Designing a minibinder against a Deinococcus META domain-containing protein

The site on this META domain-containing protein from Deinococcus posed a problem of mixed chemistry. Built mostly from strands, it displayed aromatic and aliphatic side chains among charged and polar ones, so a binder had to cover greasy patches without stranding the polar groups beside them. All structures and outcomes described here were computed, and no affinity measurement supports them.

Target sequence: MSRMNSSSGRKLLFSLALLFGVSTAAQAAAPSWGAGVKVSAWFAGSGGLSAPYDSVTGRVGIPNGAGLLYQFASNGTYVKMFQSYHSNYGCTNGFTATEWGTFESDESTLVTYPSGGEMKVVDTCAPSLNSFKPLTDLQVEQFSYAFSDSALTMKRSDGMTVTLRPVS

Starting binder, 78 residues: QNFFTENEMKEIMEFLFDALKELVEDLGDDSKEYFKEFEERYKELVDTSKGNFQEAFFDFLELFNYFYNILRYLKRRR

Here is the predicted structure of the unmutated complex.
Amino acid sequence: MSRMNSSSGRKLLFSLALLFGVSTAAQAAAPSWGAGVKVSAWFAGSGGLSAPYDSVTGRVGIPNGAGLLYQFASNGTYVKMFQSYHSNYGCTNGFTATEWGTFESDESTLVTYPSGGEMKVVDTCAPSLNSFKPLTDLQVEQFSYAFSDSALTMKRSDGMTVTLRPVS
Amino acid sequence: QNFFTENEMKEIMEFLFDALKELVEDLGDDSKEYFKEFEERYKELVDTSKGNFQEAFFDFLELFNYFYNILRYLKRRR
């Protein structure tokens, strides 16, 4: 059960590095997936995107909120992350569930092939309570997608739909 | 919402349940009543989660956060 988790923090650092072209407004666009996939990160949620959790320092950036992040890299890899954080009495606690793998797309469809995932509990006031476990029940997922007004809309095959905005 | 599958959400809920259980074990007898209440409400969530597991999942996250903060408070006052 250790196939996935030793590089989690490094995956988050890779995710930050993969954010380099995201803020190019027009081109945080999935249509370029087949012609030279650009690094782009997309977020939907009630809080702001935080800095990655640093397990050494226990720092967490989001004070309150829940959100879904997708990041797609030019080398055909993706990261999917769900965060749920709360702030109480100057402390922030919450969890992050992260999934990564490869993806394929054409101009209207996107398929993700997960190869690993992780779950973390974090607490800025009690870092000794931080915990981690691999996320192992991962499935291939197919989406239709579209860009409109600097937003990415993804619709999963079961009909669930989310609208995401570019990071920064 | 989120794009995790029902099985992934179950795996996440089990992870969070176990994190609370570990905190209770660290705290000892002072926390057992709170954990018992959490267990009862978690079982109710699982039993009633037919057909709308996304809603049950977010209800669980709120439940977890409520009890986690109580137990963390107890730990910090020790």

The binder met the site with its N-terminal loop and its first and third helices. Each trial mutated the working design, meaning the best design so far, and was judged against it.

1. F15M replaced a phenylalanine in the binder's first helix that lay against target M119, K120, V121, S131, F132 and K133. The modelled interface deteriorated, and the mutation was dropped. Methionine reached only M119 and K133, which suggested that a broad, rigid ring could span this patch where a thin, flexible chain could not.

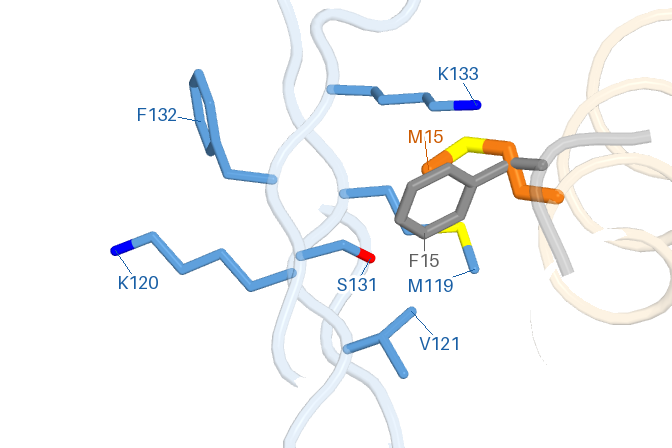
F15M is shown with the old side chain in gray, the new one in orange, and target M119, K120, V121, S131, F132 and K133 in blue. Each close-up shows one of several predicted models, with close polar atoms joined by dashes; the text goes by what most predictions agree on, which may be fewer bonds.

2. N69D put a charge on a third-helix position that touched target N88 and hydrogen-bonded to N93. The modelled interface held about level, so N69 stayed. The aspartate bonded to target H86 and N88 instead, probably trading one polar arrangement for another of similar worth.

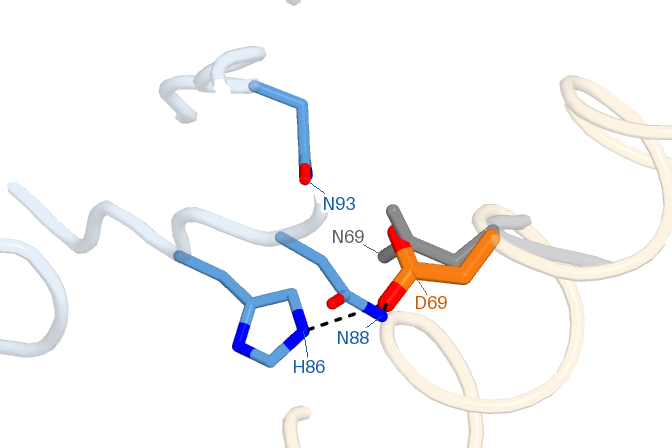
N69D is shown beside target H86, N88 and N93.

3. Q54D shortened a third-helix glutamine that rested against target M160. The prediction scarcely moved, and the mutation was not kept. Aspartate had no lasting contact with the target, implying that the glutamine's contact had contributed little.

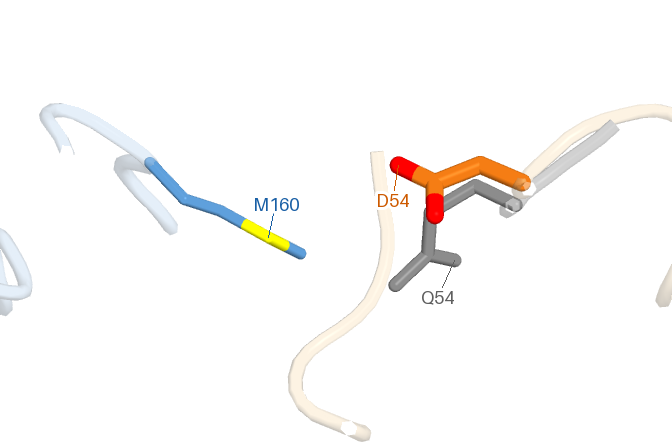
Q54D is shown with target M160.

4. Q1L and L16V were made together: the binder's terminal Q1 only grazed target L68 and F82, while L16 in the first helix sat against target F95. With this pair the modelled interface deteriorated, and both were discarded. L1 reached target A44 and G45, and V16 still met F95. The shorter, beta-branched valine may have suited the helix or the packing less well, but neither mutation was tested alone.

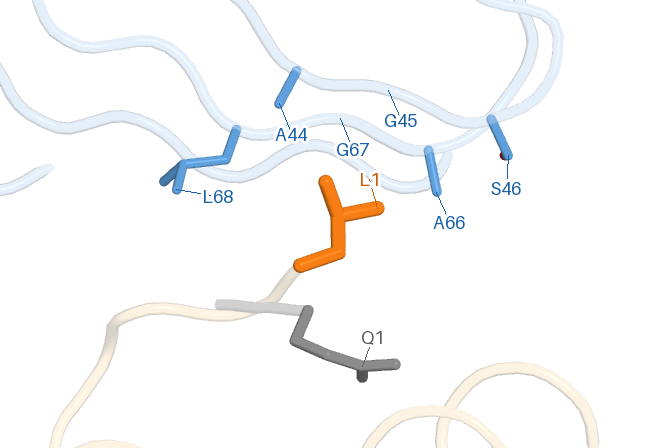
Q1L is shown near target A44, G45, A66 and L68.

5. E11R and R72D reversed two binder charges. E11 in the first helix lay against target M119 and L135 and hydrogen-bonded to T136 and the backbone of T136 and D137; R72 in the third helix touched target C91 and formed a salt bridge with D123. The modelled interface deteriorated, leaving the working design unchanged. R11 gained a salt bridge to D137 but lost the glutamate's hydrogen bonds and packing, while D72 put a negative charge beside D123. Either change could have accounted for the decline.

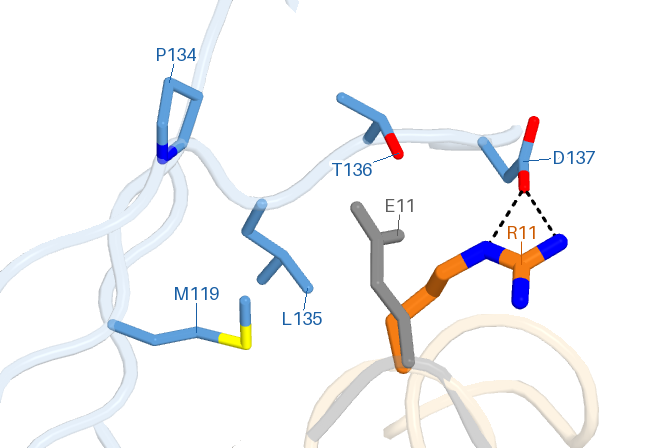
E11R is shown with target M119, L135, T136 and D137.

6. K75Y exchanged a lysine near the end of the third helix, where it leaned on target L129. The modelled interface improved, and this became the working design. Tyrosine kept the L129 contact, added target A126 and hydrogen-bonded to S128. A ring tipped with a hydroxyl apparently suited a spot where nonpolar side chains adjoined a serine.

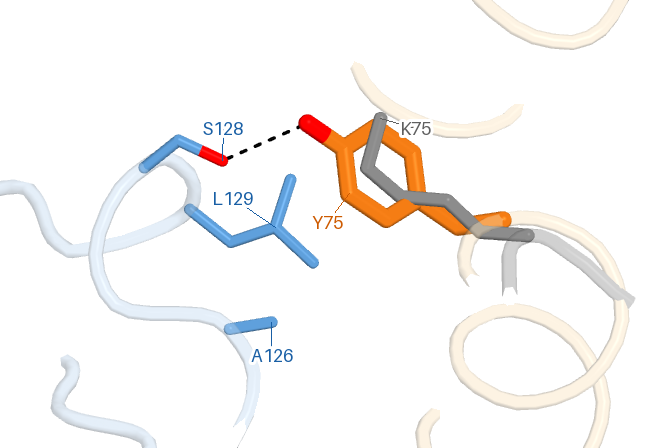
K75Y is shown beside target A126, S128 and L129.

7. F3V and R72K altered opposite ends of the binder. F3 in the loop nestled among target L68, Y70, F143, M154, M160, T161 and V162, with its backbone bonded to K80 and R156; R72 touched target C91 and paired with D123. The modelled interface was essentially unchanged, and neither was adopted. Valine packed only against L68 but kept the backbone bonds, while lysine preserved the salt bridge and reached target L129. These retained polar interactions may have mattered more than the lost packing.

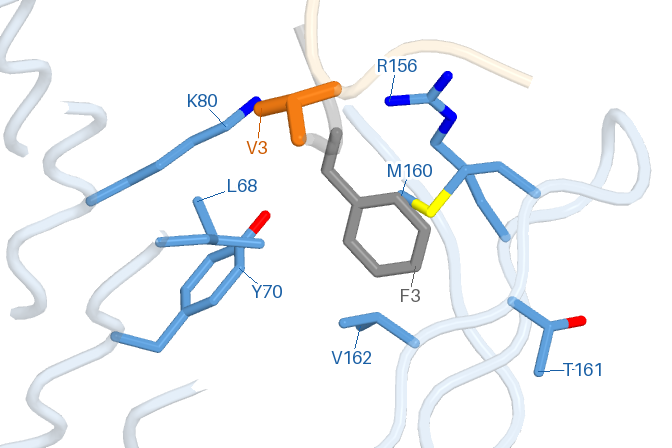
F3V is shown among target L68, Y70, K80, R156, M160 and V162.

8. F4G and R76L changed a loop residue that covered target K80, F82 and A97 and a third-helix residue that touched target C125. No clear gain or loss followed, and the working design stood. G4 retained the phenylalanine's backbone hydrogen bond to target R156, and L76 merely brushed C125 and A126. The ring at position 4 seemed dispensable, although opposing effects could have cancelled.

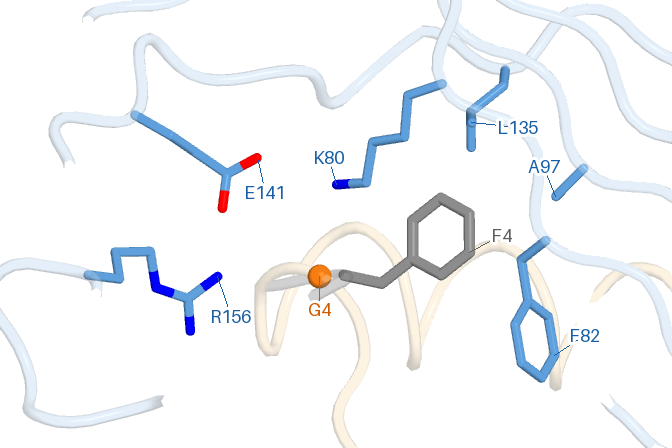
F4G is shown with target K80, F82, A97 and R156.

9. T5D and E8S changed the region where the binder's loop entered its first helix. T5 skimmed target Q139, E141 and R156, while E8 formed a salt bridge with target K80 but lay near the like-charged E99. The modelled interface stayed much the same, and the pair was set aside. D5 rested against Q139, and S8 bonded to the backbone of target D137. Removing the glutamate gave up both an attraction and a repulsion, which may have balanced.

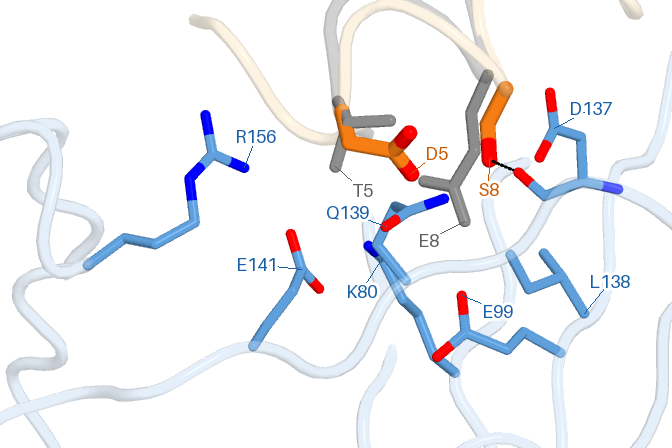
E8S and T5D are shown with target K80, E99, D137, Q139 and E141.

10. F4L and R41K replaced the loop ring lying on target K80, F82 and A97 and a second-helix arginine with no stable target contact. Here the modelled interface improved, and both mutations were carried forward. L4 kept the F82 contact and the backbone bond to target R156, while K41 remained unengaged. Leucine may have fitted more easily than phenylalanine while offering packing that glycine lacked, but no new contact explained the gain, and a contribution from R41K could not be excluded.

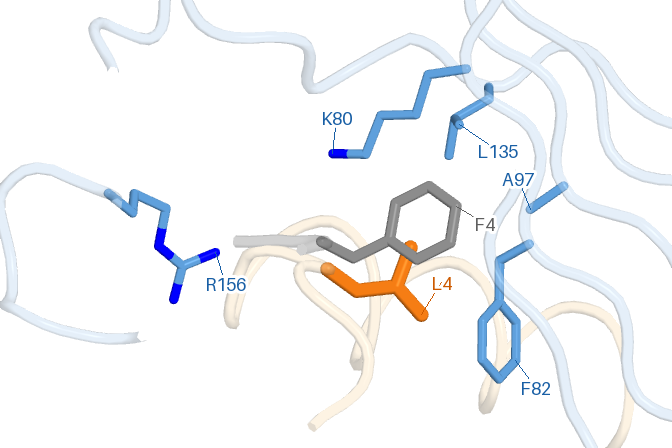
F4L is shown beside target K80, F82, A97 and R156.

11. Q1N shortened the binder's first residue, which by then lightly touched target M160. The result was about even, so Q1 remained. Asparagine settled against M160 and bonded to the backbone of target T161, but such contacts may have been worth little at a flexible chain end.

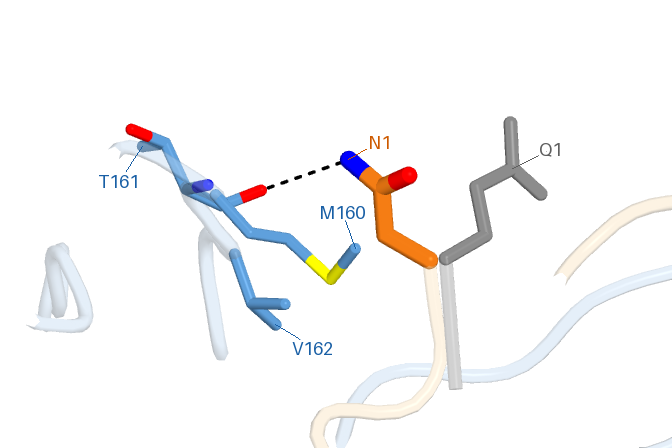
Q1N is shown with target M160, T161 and V162.

12. N7S altered a first-helix asparagine that lay against target D137. The modelled interface neither improved nor deteriorated appreciably, and N7 was retained. Serine kept the contact and added a hydrogen bond to D137, which perhaps only replaced one with water.

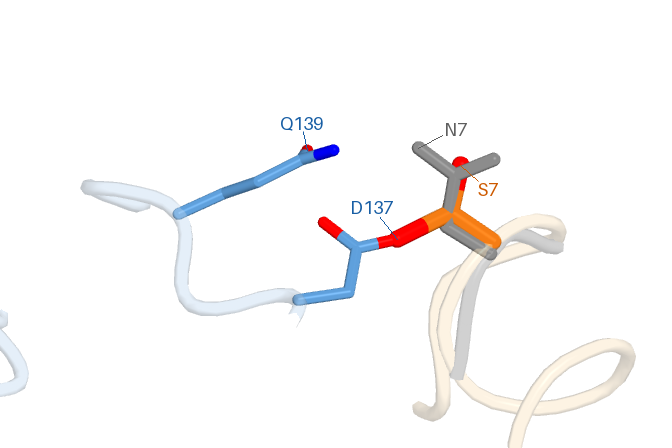
N7S is shown near target D137 and Q139.

13. E62D trimmed a third-helix glutamate that had no persistent partner on the target. It made little difference to the prediction and was not taken up. Aspartate found no partner either, consistent with a conservative change outside the contact surface.

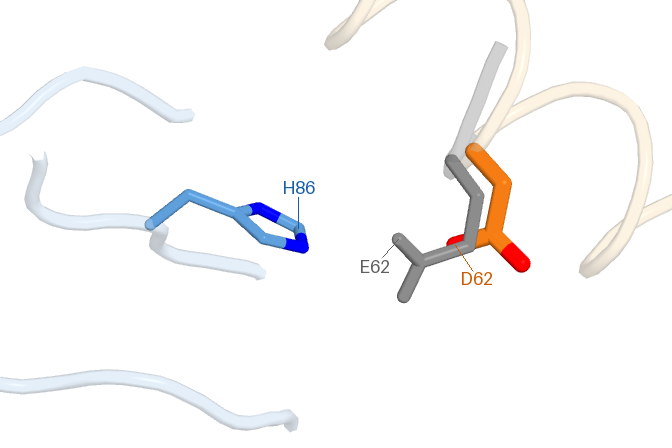
E62D is shown with target H86.

14. E14D and Q54T changed a first-helix residue that did not engage the target and the glutamine that rested on target M160. The modelled interface held steady, and neither was kept. Neither new side chain made a lasting contact. As with Q54D, losing this M160 contact appeared to cost little.

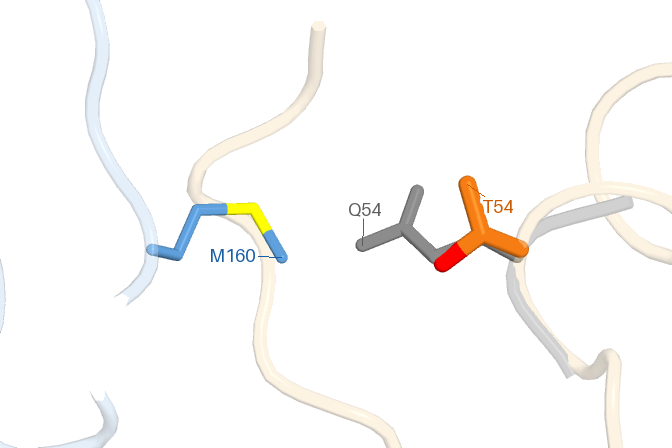
Q54T is shown beside target M160.

15. F3G removed the loop side chain that contacted target L68, Y70, F143, M154, R156, M160, T161 and V162. The modelled interface improved, and the mutation joined the working design. Glycine lost all that packing but kept the backbone bonds to target K80 and R156. Elsewhere, binder Q1 gained a bond to the T161 backbone, while Q54 left M160 and N69 lost its bond to target N93. The contacts alone did not explain the gain. Glycine's flexibility may have let the loop settle with less strain than phenylalanine or valine allowed, although valine had been tested in a different background.

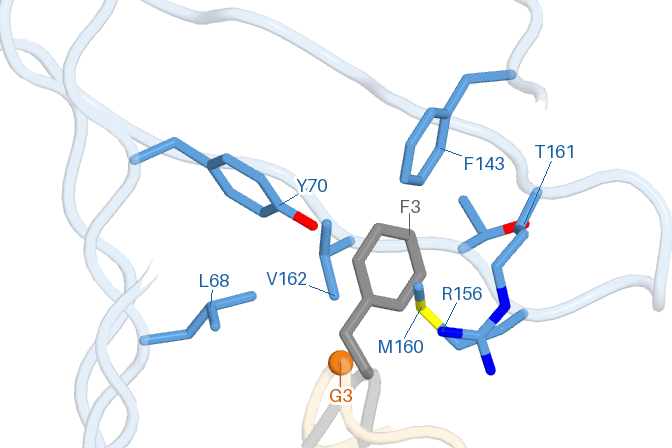
F3G is shown among target L68, Y70, F143, R156, M160, T161 and V162.

The best design overall carried F3G, F4L, R41K and K75Y. Its interface was predicted with confidence and was far better in the model than that of the starting binder.

Final sequence: QNGLTENEMKEIMEFLFDALKELVEDLGDDSKEYFKEFEEKYKELVDTSKGNFQEAFFDFLELFNYFYNILRYLYRRR

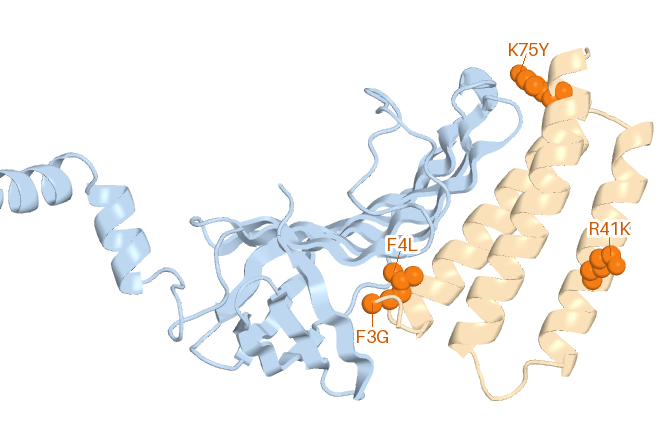
The final complex is shown with the target in pale blue, the binder in pale orange and the side chains that differ from the start as orange spheres.

In the binder's N-terminal loop, the predictions favored backbone hydrogen bonds to target K80 and R156 over aromatic bulk, with glycine at position 3 and, less certainly, leucine at position 4. In the first helix they favored an aromatic ring at position 15, spanning the patch around target M119, V121 and F132. In the third helix they favored tyrosine at position 75, against target S128 and L129.

The best design also kept E11 bonded to target T136 and D137, L16 against target F95, and a positive charge at position 72 facing target D123. Binder I12, F58, L61, N65 and Y68 made contacts too, but were never varied. The polar substitutions tried at positions 1, 5, 7, 8, 14, 54, 62 and 69 changed little. The predictions argued against methionine at position 15, the paired charge reversals at 11 and 72, and the combination of Q1L with L16V.